The target is an NAD-binding protein from Nocardia, and the chain modelled here may be one domain of it. The binder is a nanobody of 117 residues. No binding was measured: the structures and the effects described below all come from a structure prediction model.

Target sequence: MDAAPTVKIAVNYLILHALQALSESITLLQHAELDAGRFVEMINDSIFPGPVYGGYGNAIATSTFTPPGFTTTLGLKDLRLALSAADDLGTHLPTGPVLHDVFATAVEQIGAELDWASVAEVTRQRSTGRPR

Starting design: QVQLQESGGGLVQPGGSLRLSCAASGSISDMDTMGWYRQAPGKQREPVAISIYVAIKWYAEPVKGRFTISRDNAQNKVYLQMNSLKPEDTAVYYCWLERFSTQEESWGQGTQVTVSS

Folding the sequences together gives this model.
Amino acid sequence: MDAAPTVKIAVNYLILHALQALSESITLLQHAELDAGRFVEMINDSIFPGPVYGGYGNAIATSTFTPPGFTTTLGLKDLRLALSAADDLGTHLPTGPVLHDVFATAVEQIGAELDWASVAEVTRQRSTGRPR
Amino acid sequence: QVQLQESGGGLVQPGGSLRLSCAASGSISDMDTMGWYRQAPGKQREPVAISIYVAIKWYAEPVKGRFTISRDNAQNKVYLQMNSLKPEDTAVYYCWLERFSTQEESWGQGTQVTVSS
Repeated sequence: MDAAPTVKIAVNYLILHALQALSESITLLQHAELDAGRFVEMINDSIFPGPVYGGYGNAIATSTFTPPGFTTTLGLKDLRLALSAADDLGTHLPTGPVLHDVFATAVEQIGAELDWASVAEVTRQRSTGRPR
Repeated sequence: QVQLQESGGGLVQPGGSLRLSCAASGSISDMDTMGWYRQAPGKQREPVAISIYVAIKWYAEPVKGRFTISRDNAQNKVYLQMNSLKPEDTAVYYCWLERFSTQEESWGQGTQVTVSS
């Protein structure tokens, strides 16, 4: 297997994690009635600059998932490539199964053809109710 | 499907330099992956330099420090600067693109690079 395809799989695995991390952080803030858009701006202006946290952060904060730049179906495919590569190379990916659960749910229940940032809706659906 | 056209190949002496250019027929996004592969006679095509998204660059071990990939998305081009060329670099060099949104691959026709005294 070429090293270049393995590096690309690893980069995409990082993006998959960023999507879920943003989903959880933004959902946490929204349940605390704090401004998610300002949060995304603050982290983009400081320790997480760039198109992944800034761009997907904004998409999640505004629930803007159309048109897709990359679909949830393709995201699940890329995640499965990472899991397969890990098995072939003998590496353990502790968070891989967690990501698979949320992305598989997004394909089945949120929208297979929405942007892969729509995985945030799985976290939102599983985060029931207002704080007591 | 994007059409890719390489140029800049040729014959050069060991230690010399060449700059390969690849023009794409359509828009290239910062999230698209582009690069250069090469194939020597009787060998499998192998990756040489890959721009994973616009910011992340990977180089095969034999070319590290000698080759530099760069992109000009405004002009829909990718380049390979090849310095300190060796006879082992003799191959047909292919431009390659993988579209982020569709994962479709496109390949150029190839350009011959020959490093010989």

The starting design sits mainly on target helices, with its second and third binding loops (CDR2 and CDR3) doing most of the work. In CDR2, binder Ile52 and Ile56 lie against a greasy patch that includes target Val7 and Val11. Binder Tyr53 reaches Val11 and Ile15 and hydrogen-bonds to target Asn12, while binder Trp58 covers target Ala3 and Ala4. Framework residue Pro47 touches target Asp2 and Ala4. In CDR3, binder Glu98 forms a salt bridge with target Lys8, Phe100 rests on target Phe70 and Trp116, and Gln103 contacts Phe70 and hydrogen-bonds to target Lys77 and Asp78. This design is the first template. Each mutant is compared with the current template and replaces it only if it is predicted to bind better.

## Mutant 1: Thr33Ser and Glu104Ala

This mutant combines a change in CDR1, Thr33Ser, with one in CDR3, Glu104Ala. The predicted effect is about neutral, and the template stays. Binder Thr33 only grazes target Lys8, and the smaller serine makes no lasting contact. Position 104 touches nothing on the target before or after. Both changes probably matter little because neither original side chain contributes much to the modelled interface.

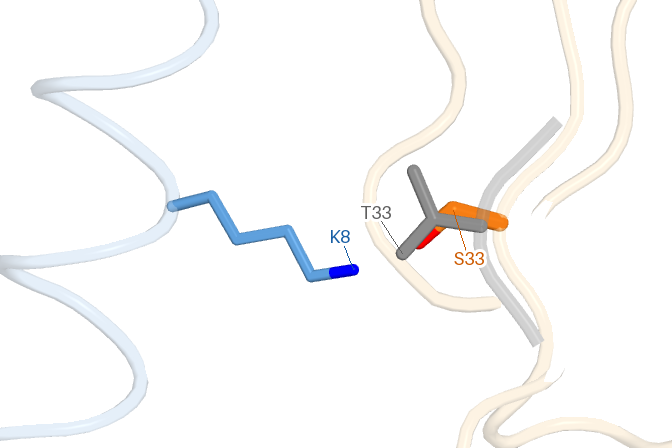
Close-up of Thr33Ser near target Lys8, with the old side chain in gray, the new one in orange and the target residue in blue. These views use one predicted model apiece and draw its polar contacts as dashes; the text goes by what most predictions agree on, which may be fewer bonds.

## Mutant 2: Glu98Thr

The change Glu98Thr in CDR3 gives a mutant that is predicted to bind worse, so the template is kept. Binder Glu98 holds target Lys8 through a salt bridge. Threonine has no charge to offer that lysine, and the model finds no dependable placement for the mutant. Loss of the charge pair is the likely reason.

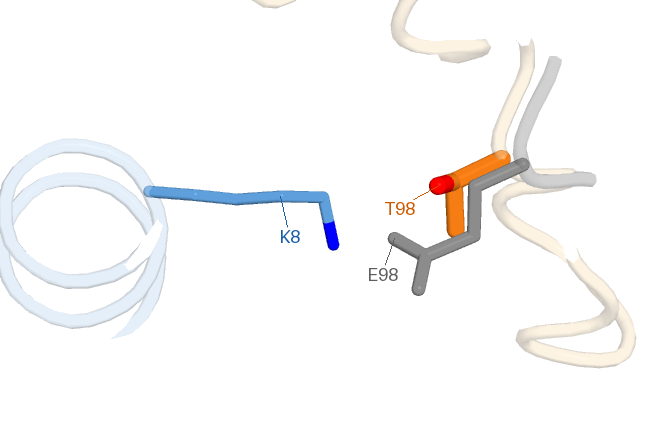
Close-up of Glu98Thr near target Lys8.

## Mutant 3: Trp58Ile

With Trp58Ile in CDR2, the modelled interaction gets much stronger, and this mutant becomes the new template. Binder Trp58 lies on target Ala3 and Ala4. Isoleucine, smaller but still greasy, touches Met1, Ala4 and Val7 instead. Around it, binder Pro47 and Ile50 now reach target Met1, and binder Ile56 meets Val7. There are losses too: Tyr53 leaves target Ile15, and Gln103 gives up its hydrogen bonds to Lys77 and Asp78. A plausible reading is that the less bulky side chain lets this edge of the binder settle closer to the greasy start of the target chain.

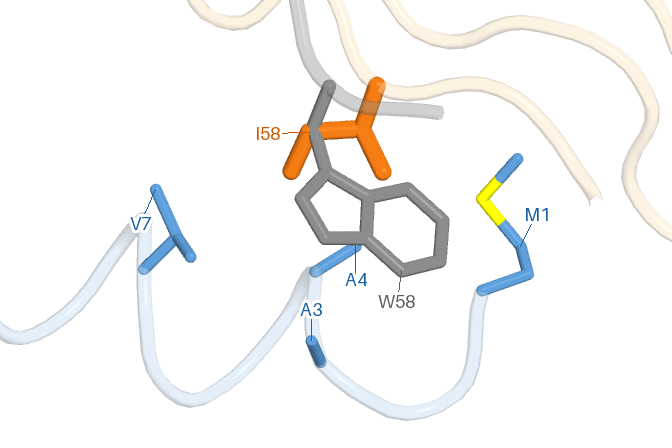
Close-up of Trp58Ile with target Met1, Ala3, Ala4 and Val7.

## Mutant 4: Ile56Tyr and Ser101Tyr

Two tyrosines enter together, Ile56Tyr in CDR2 and Ser101Tyr in CDR3. The mutant is a far poorer predicted binder, and the template stands. In the template, binder Ile56 rests on target Val7, and binder Ser101 lightly touches target Gly69 and Leu74. The mutant has no trustworthy modelled pose, so its new contacts cannot be read. Both changes add considerable bulk where the template has smaller side chains, which may be the problem, but this mutant cannot say which one does the harm.

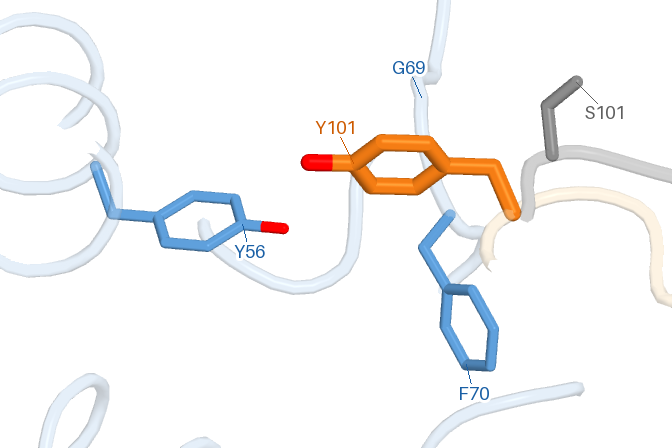
Close-up of Ser101Tyr with target Tyr56, Gly69 and Phe70.

## Mutant 5: Ser101Asp

The single change Ser101Asp in CDR3 is predicted to diminish binding, and the template is retained. Aspartate keeps the same light contact with target Gly69 and Leu74 that serine has. The one recorded loss is elsewhere, where binder Tyr53 no longer lies against target Lys8. Aspartate brings a charge without gaining a charged partner, which may cost something, but the contacts do not clearly explain the result.

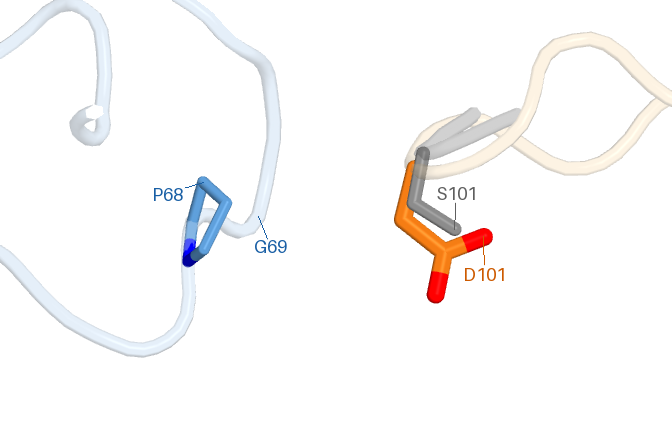
Close-up of Ser101Asp with target Pro68 and Gly69.

## Mutant 6: Thr33Lys

Here Thr33Lys places a positive charge in CDR1, and the predicted effect is strongly negative. The template does not change. Binder Thr33 sits at the edge of target Lys8, touching it only slightly. A lysine there would bring two positive charges together, and the likely repulsion fits the model's failure to settle on a clear pose.

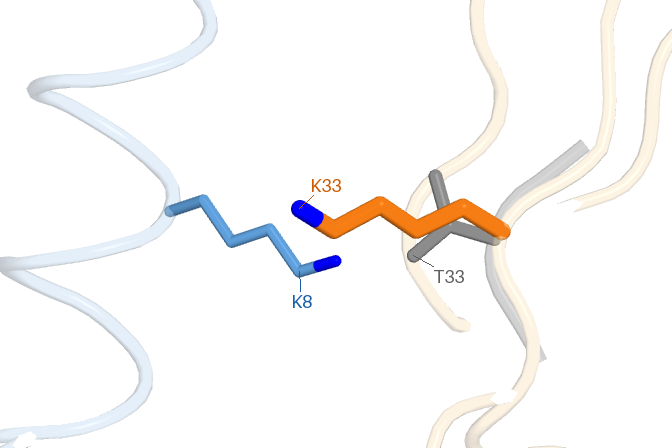
Close-up of Thr33Lys near target Lys8, with the variant laid onto the earlier design's pose.

## Mutant 7: Ile56Gln

Replacing the CDR2 isoleucine through Ile56Gln makes the modelled interaction much weaker, and the template remains in place. Binder Ile56 presses against target Val7 in a greasy part of the interface. Glutamine is polar and suits such surroundings poorly, which probably accounts for the loss. No reliable position emerges for the new side chain.

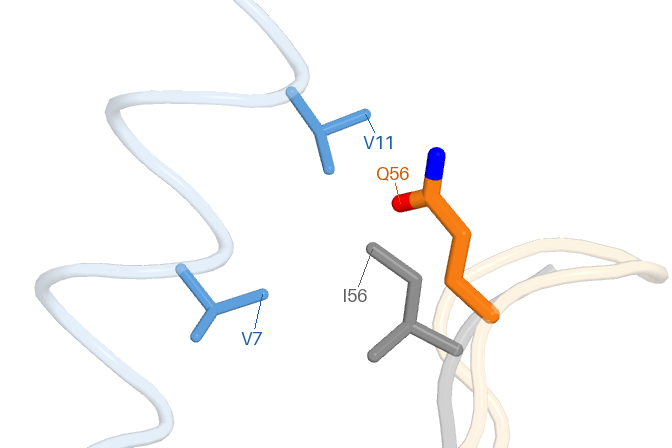
Close-up of Ile56Gln with target Val7 and Val11.

## Mutant 8: Gln103Asp

Gln103Asp, a change in CDR3, yields a far worse predicted binder, so the template carries on. Binder Gln103 lies against target Phe70 and Leu74. Aspartate gives up that contact and comes close to target Asp78, another negative charge. Repulsion between the two is the likely cause. The effects spread into CDR2: binder Tyr53 regains target Ile15 but loses Lys8, and binder Ile56 loses Val7.

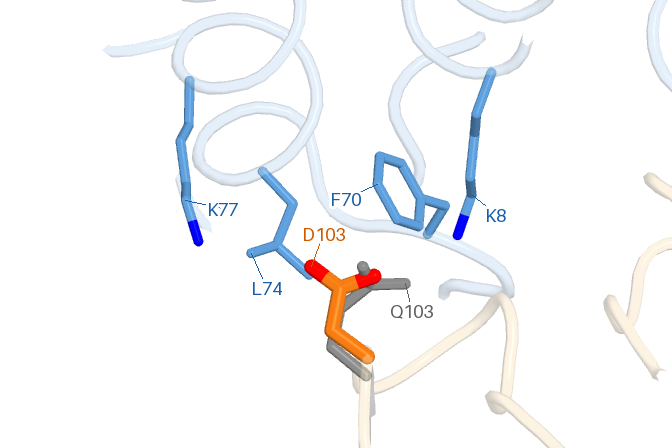
Close-up of Gln103Asp with target Lys8, Phe70, Leu74 and Lys77.

## Mutant 9: Tyr53Ser

Cutting back the CDR2 tyrosine with Tyr53Ser is predicted to make binding worse, and the template holds. Binder Tyr53 covers target Lys8 and Val11 and hydrogen-bonds to target Asn12. Serine keeps no steady contact with the target at all. It is probably too small to replace the broad aromatic side chain.

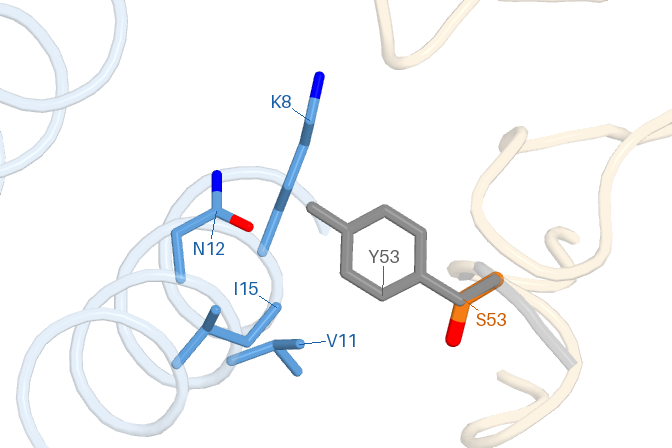
Close-up of Tyr53Ser with target Lys8, Val11, Asn12 and Ile15.

## Mutant 10: Asp30Glu and Phe100Tyr

This mutant pairs Asp30Glu in CDR1 with Phe100Tyr in CDR3. It is predicted to bind far worse, and the template is unchanged. Binder Asp30 has only a faint contact with target Pro51, whereas binder Phe100 lies against target Gly69, Phe70 and Trp116. Tyrosine adds a polar group to that largely aromatic contact, which may be unwelcome. Still, the mutant has no well-defined pose, and the two changes cannot be separated.

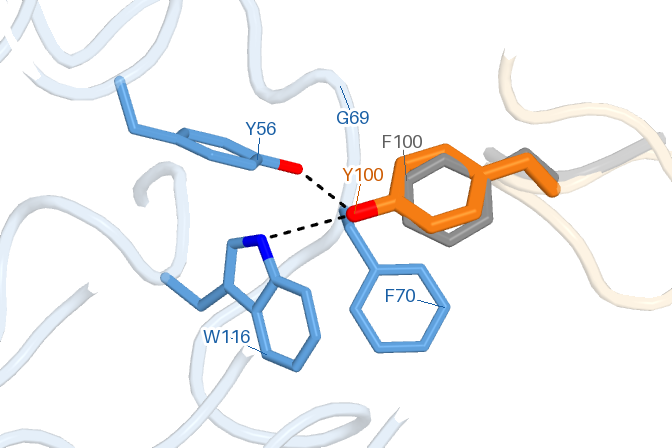
Close-up of Phe100Tyr with target Tyr56, Gly69, Phe70 and Trp116.

## Mutant 11: Ile50Val and Glu98Arg

Ile50Val in CDR2 and Glu98Arg in CDR3 come together in this mutant. The predicted effect is strongly negative; the template is not replaced. Binder Ile50 touches target Met1, and binder Glu98 pairs with target Lys8. Arginine reverses the charge facing that lysine, so attraction would turn to repulsion, a likely contributor. The share due to Ile50Val is unknown, and the model offers no firm pose to examine.

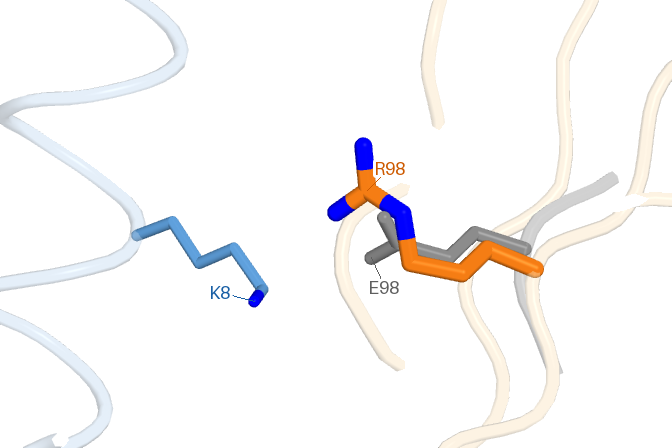
Close-up of Glu98Arg near target Lys8.

## Mutant 12: Ile52Ala

The CDR2 change Ile52Ala is predicted to diminish binding greatly, leaving the template as it was. Binder Ile52 fills space against target Val7 and Lys8, while alanine makes no steady contact there. The lost greasy surface is the probable reason. Binder Ile56 also comes away from target Val7 and Gln103 from Leu74; a new contact between binder Val54 and target Pro51 does not make up for this.

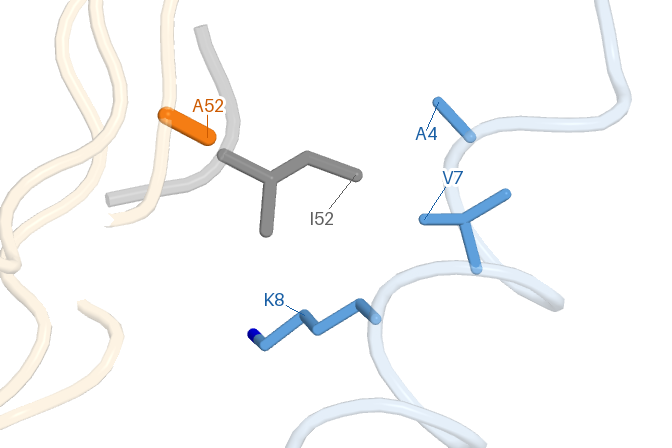
Close-up of Ile52Ala with target Ala4, Val7 and Lys8.

## Mutant 13: Thr33Asp and Ile56Val

Thr33Asp in CDR1 is joined by Ile56Val in CDR2. The mutant is a better predicted binder and becomes the new template. Aspartate at position 33 forms a salt bridge with target Lys8, where threonine makes only slight contact. Binder Glu98 loses its own salt bridge to that lysine, so the charge pair moves from one loop to another. Valine at 56 keeps the contact with target Val7. Elsewhere, binder Tyr53 reaches target Ile15 and Ser101 settles on Gly69. The negative charge beside Lys8 is a reasonable explanation, but the benefit belongs to the pair, since neither change is tested alone.

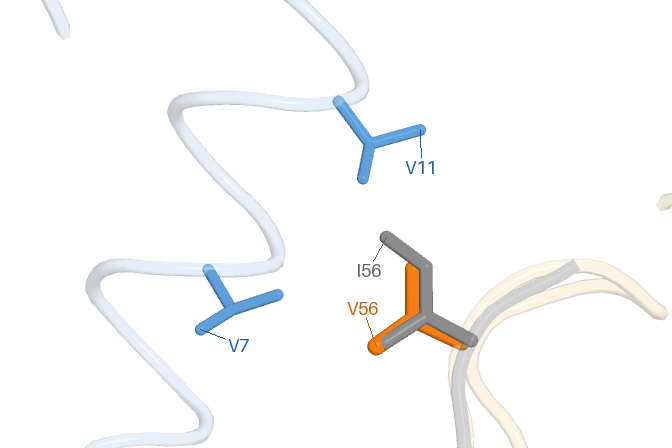
Close-up of Ile56Val with target Val7 and Val11.

## Mutant 14: Met31Ile

A single CDR1 change, Met31Ile, makes a far poorer predicted binder, and the template stays. Binder Met31 has just a marginal contact with target Ile15. Isoleucine is also greasy, though differently shaped, and the model does not place it with confidence. The contacts do not explain so large an effect.

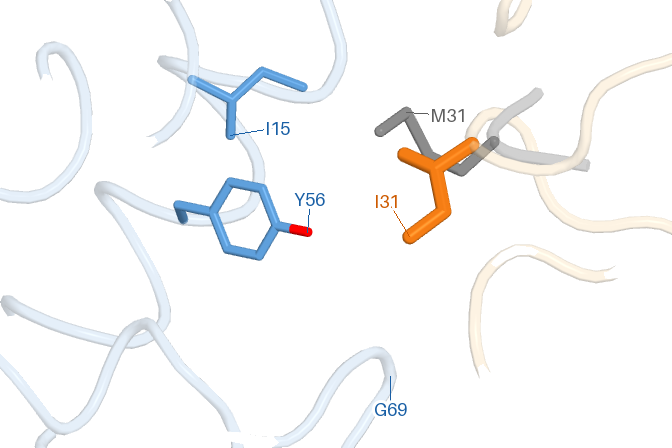
Close-up of Met31Ile with target Ile15, Tyr56 and Gly69.

## Mutant 15: Asp30Glu and Ile58Ala

Asp30Glu in CDR1 is combined with Ile58Ala in CDR2. The modelled interaction gets much weaker, and the template is kept. Glutamate at 30 has the same faint contact with target Pro51 as aspartate. Alanine at 58 keeps target Ala4 but loses Met1 and Val7, and binder Val56 also leaves Val7. The shrunken greasy contact at 58 is the likelier cause, though the pairing leaves some doubt.

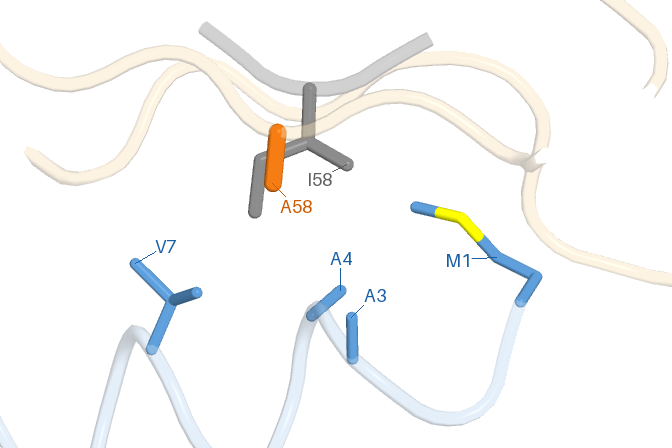
Close-up of Ile58Ala with target Met1, Ala3, Ala4 and Val7.

## The final design

The best design overall is the template set by mutant 13, which carries Trp58Ile, Thr33Asp and Ile56Val. It is predicted to bind far better than the starting design, and its modelled interface is confident.

Final design: QVQLQESGGGLVQPGGSLRLSCAASGSISDMDDMGWYRQAPGKQREPVAISIYVAVKIYAEPVKGRFTISRDNAQNKVYLQMNSLKPEDTAVYYCWLERFSTQEESWGQGTQVTVSS

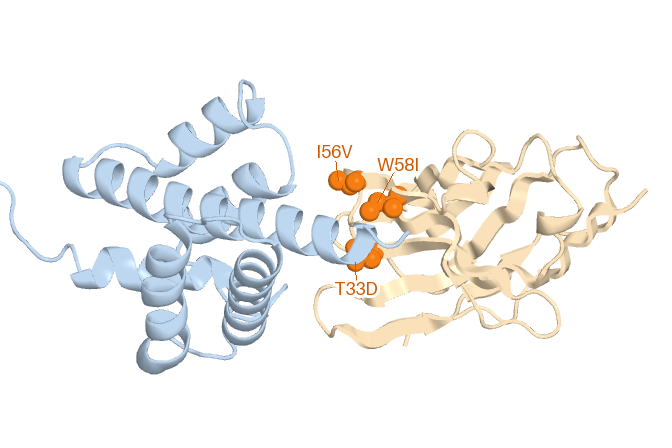
The whole final complex, with the target in pale blue, the binder in pale orange and the side chains that differ from the start shown as orange spheres.

## What this target wants from a binder

The predictions favor a greasy CDR2 surface against the target's first helix. Position 58 does best with isoleucine: tryptophan is predicted to be far worse, and alanine also fares badly, though only in a paired test. Position 52 needs the bulk of isoleucine rather than alanine. Position 56 suits isoleucine or valine, while glutamine is strongly disfavored. Tyrosine at 53 is worth keeping for its broad contact and its hydrogen bond to target Asn12.

Target Lys8 favors a negative partner. Glutamate at 98 serves in the earlier templates, and aspartate at 33 takes over in the final one, where the need for Glu98 is untested. Lysine at 33 is best avoided, and arginine at 98 looks risky.

In CDR3, the predictions favor keeping Phe100 against the target's aromatic residues, although its only replacement came with a second change. Serine at 101 is preferred to aspartate, and an acid at 103, close to target Asp78, should be avoided. Met31 in CDR1 also appears worth keeping, for reasons the contacts do not reveal.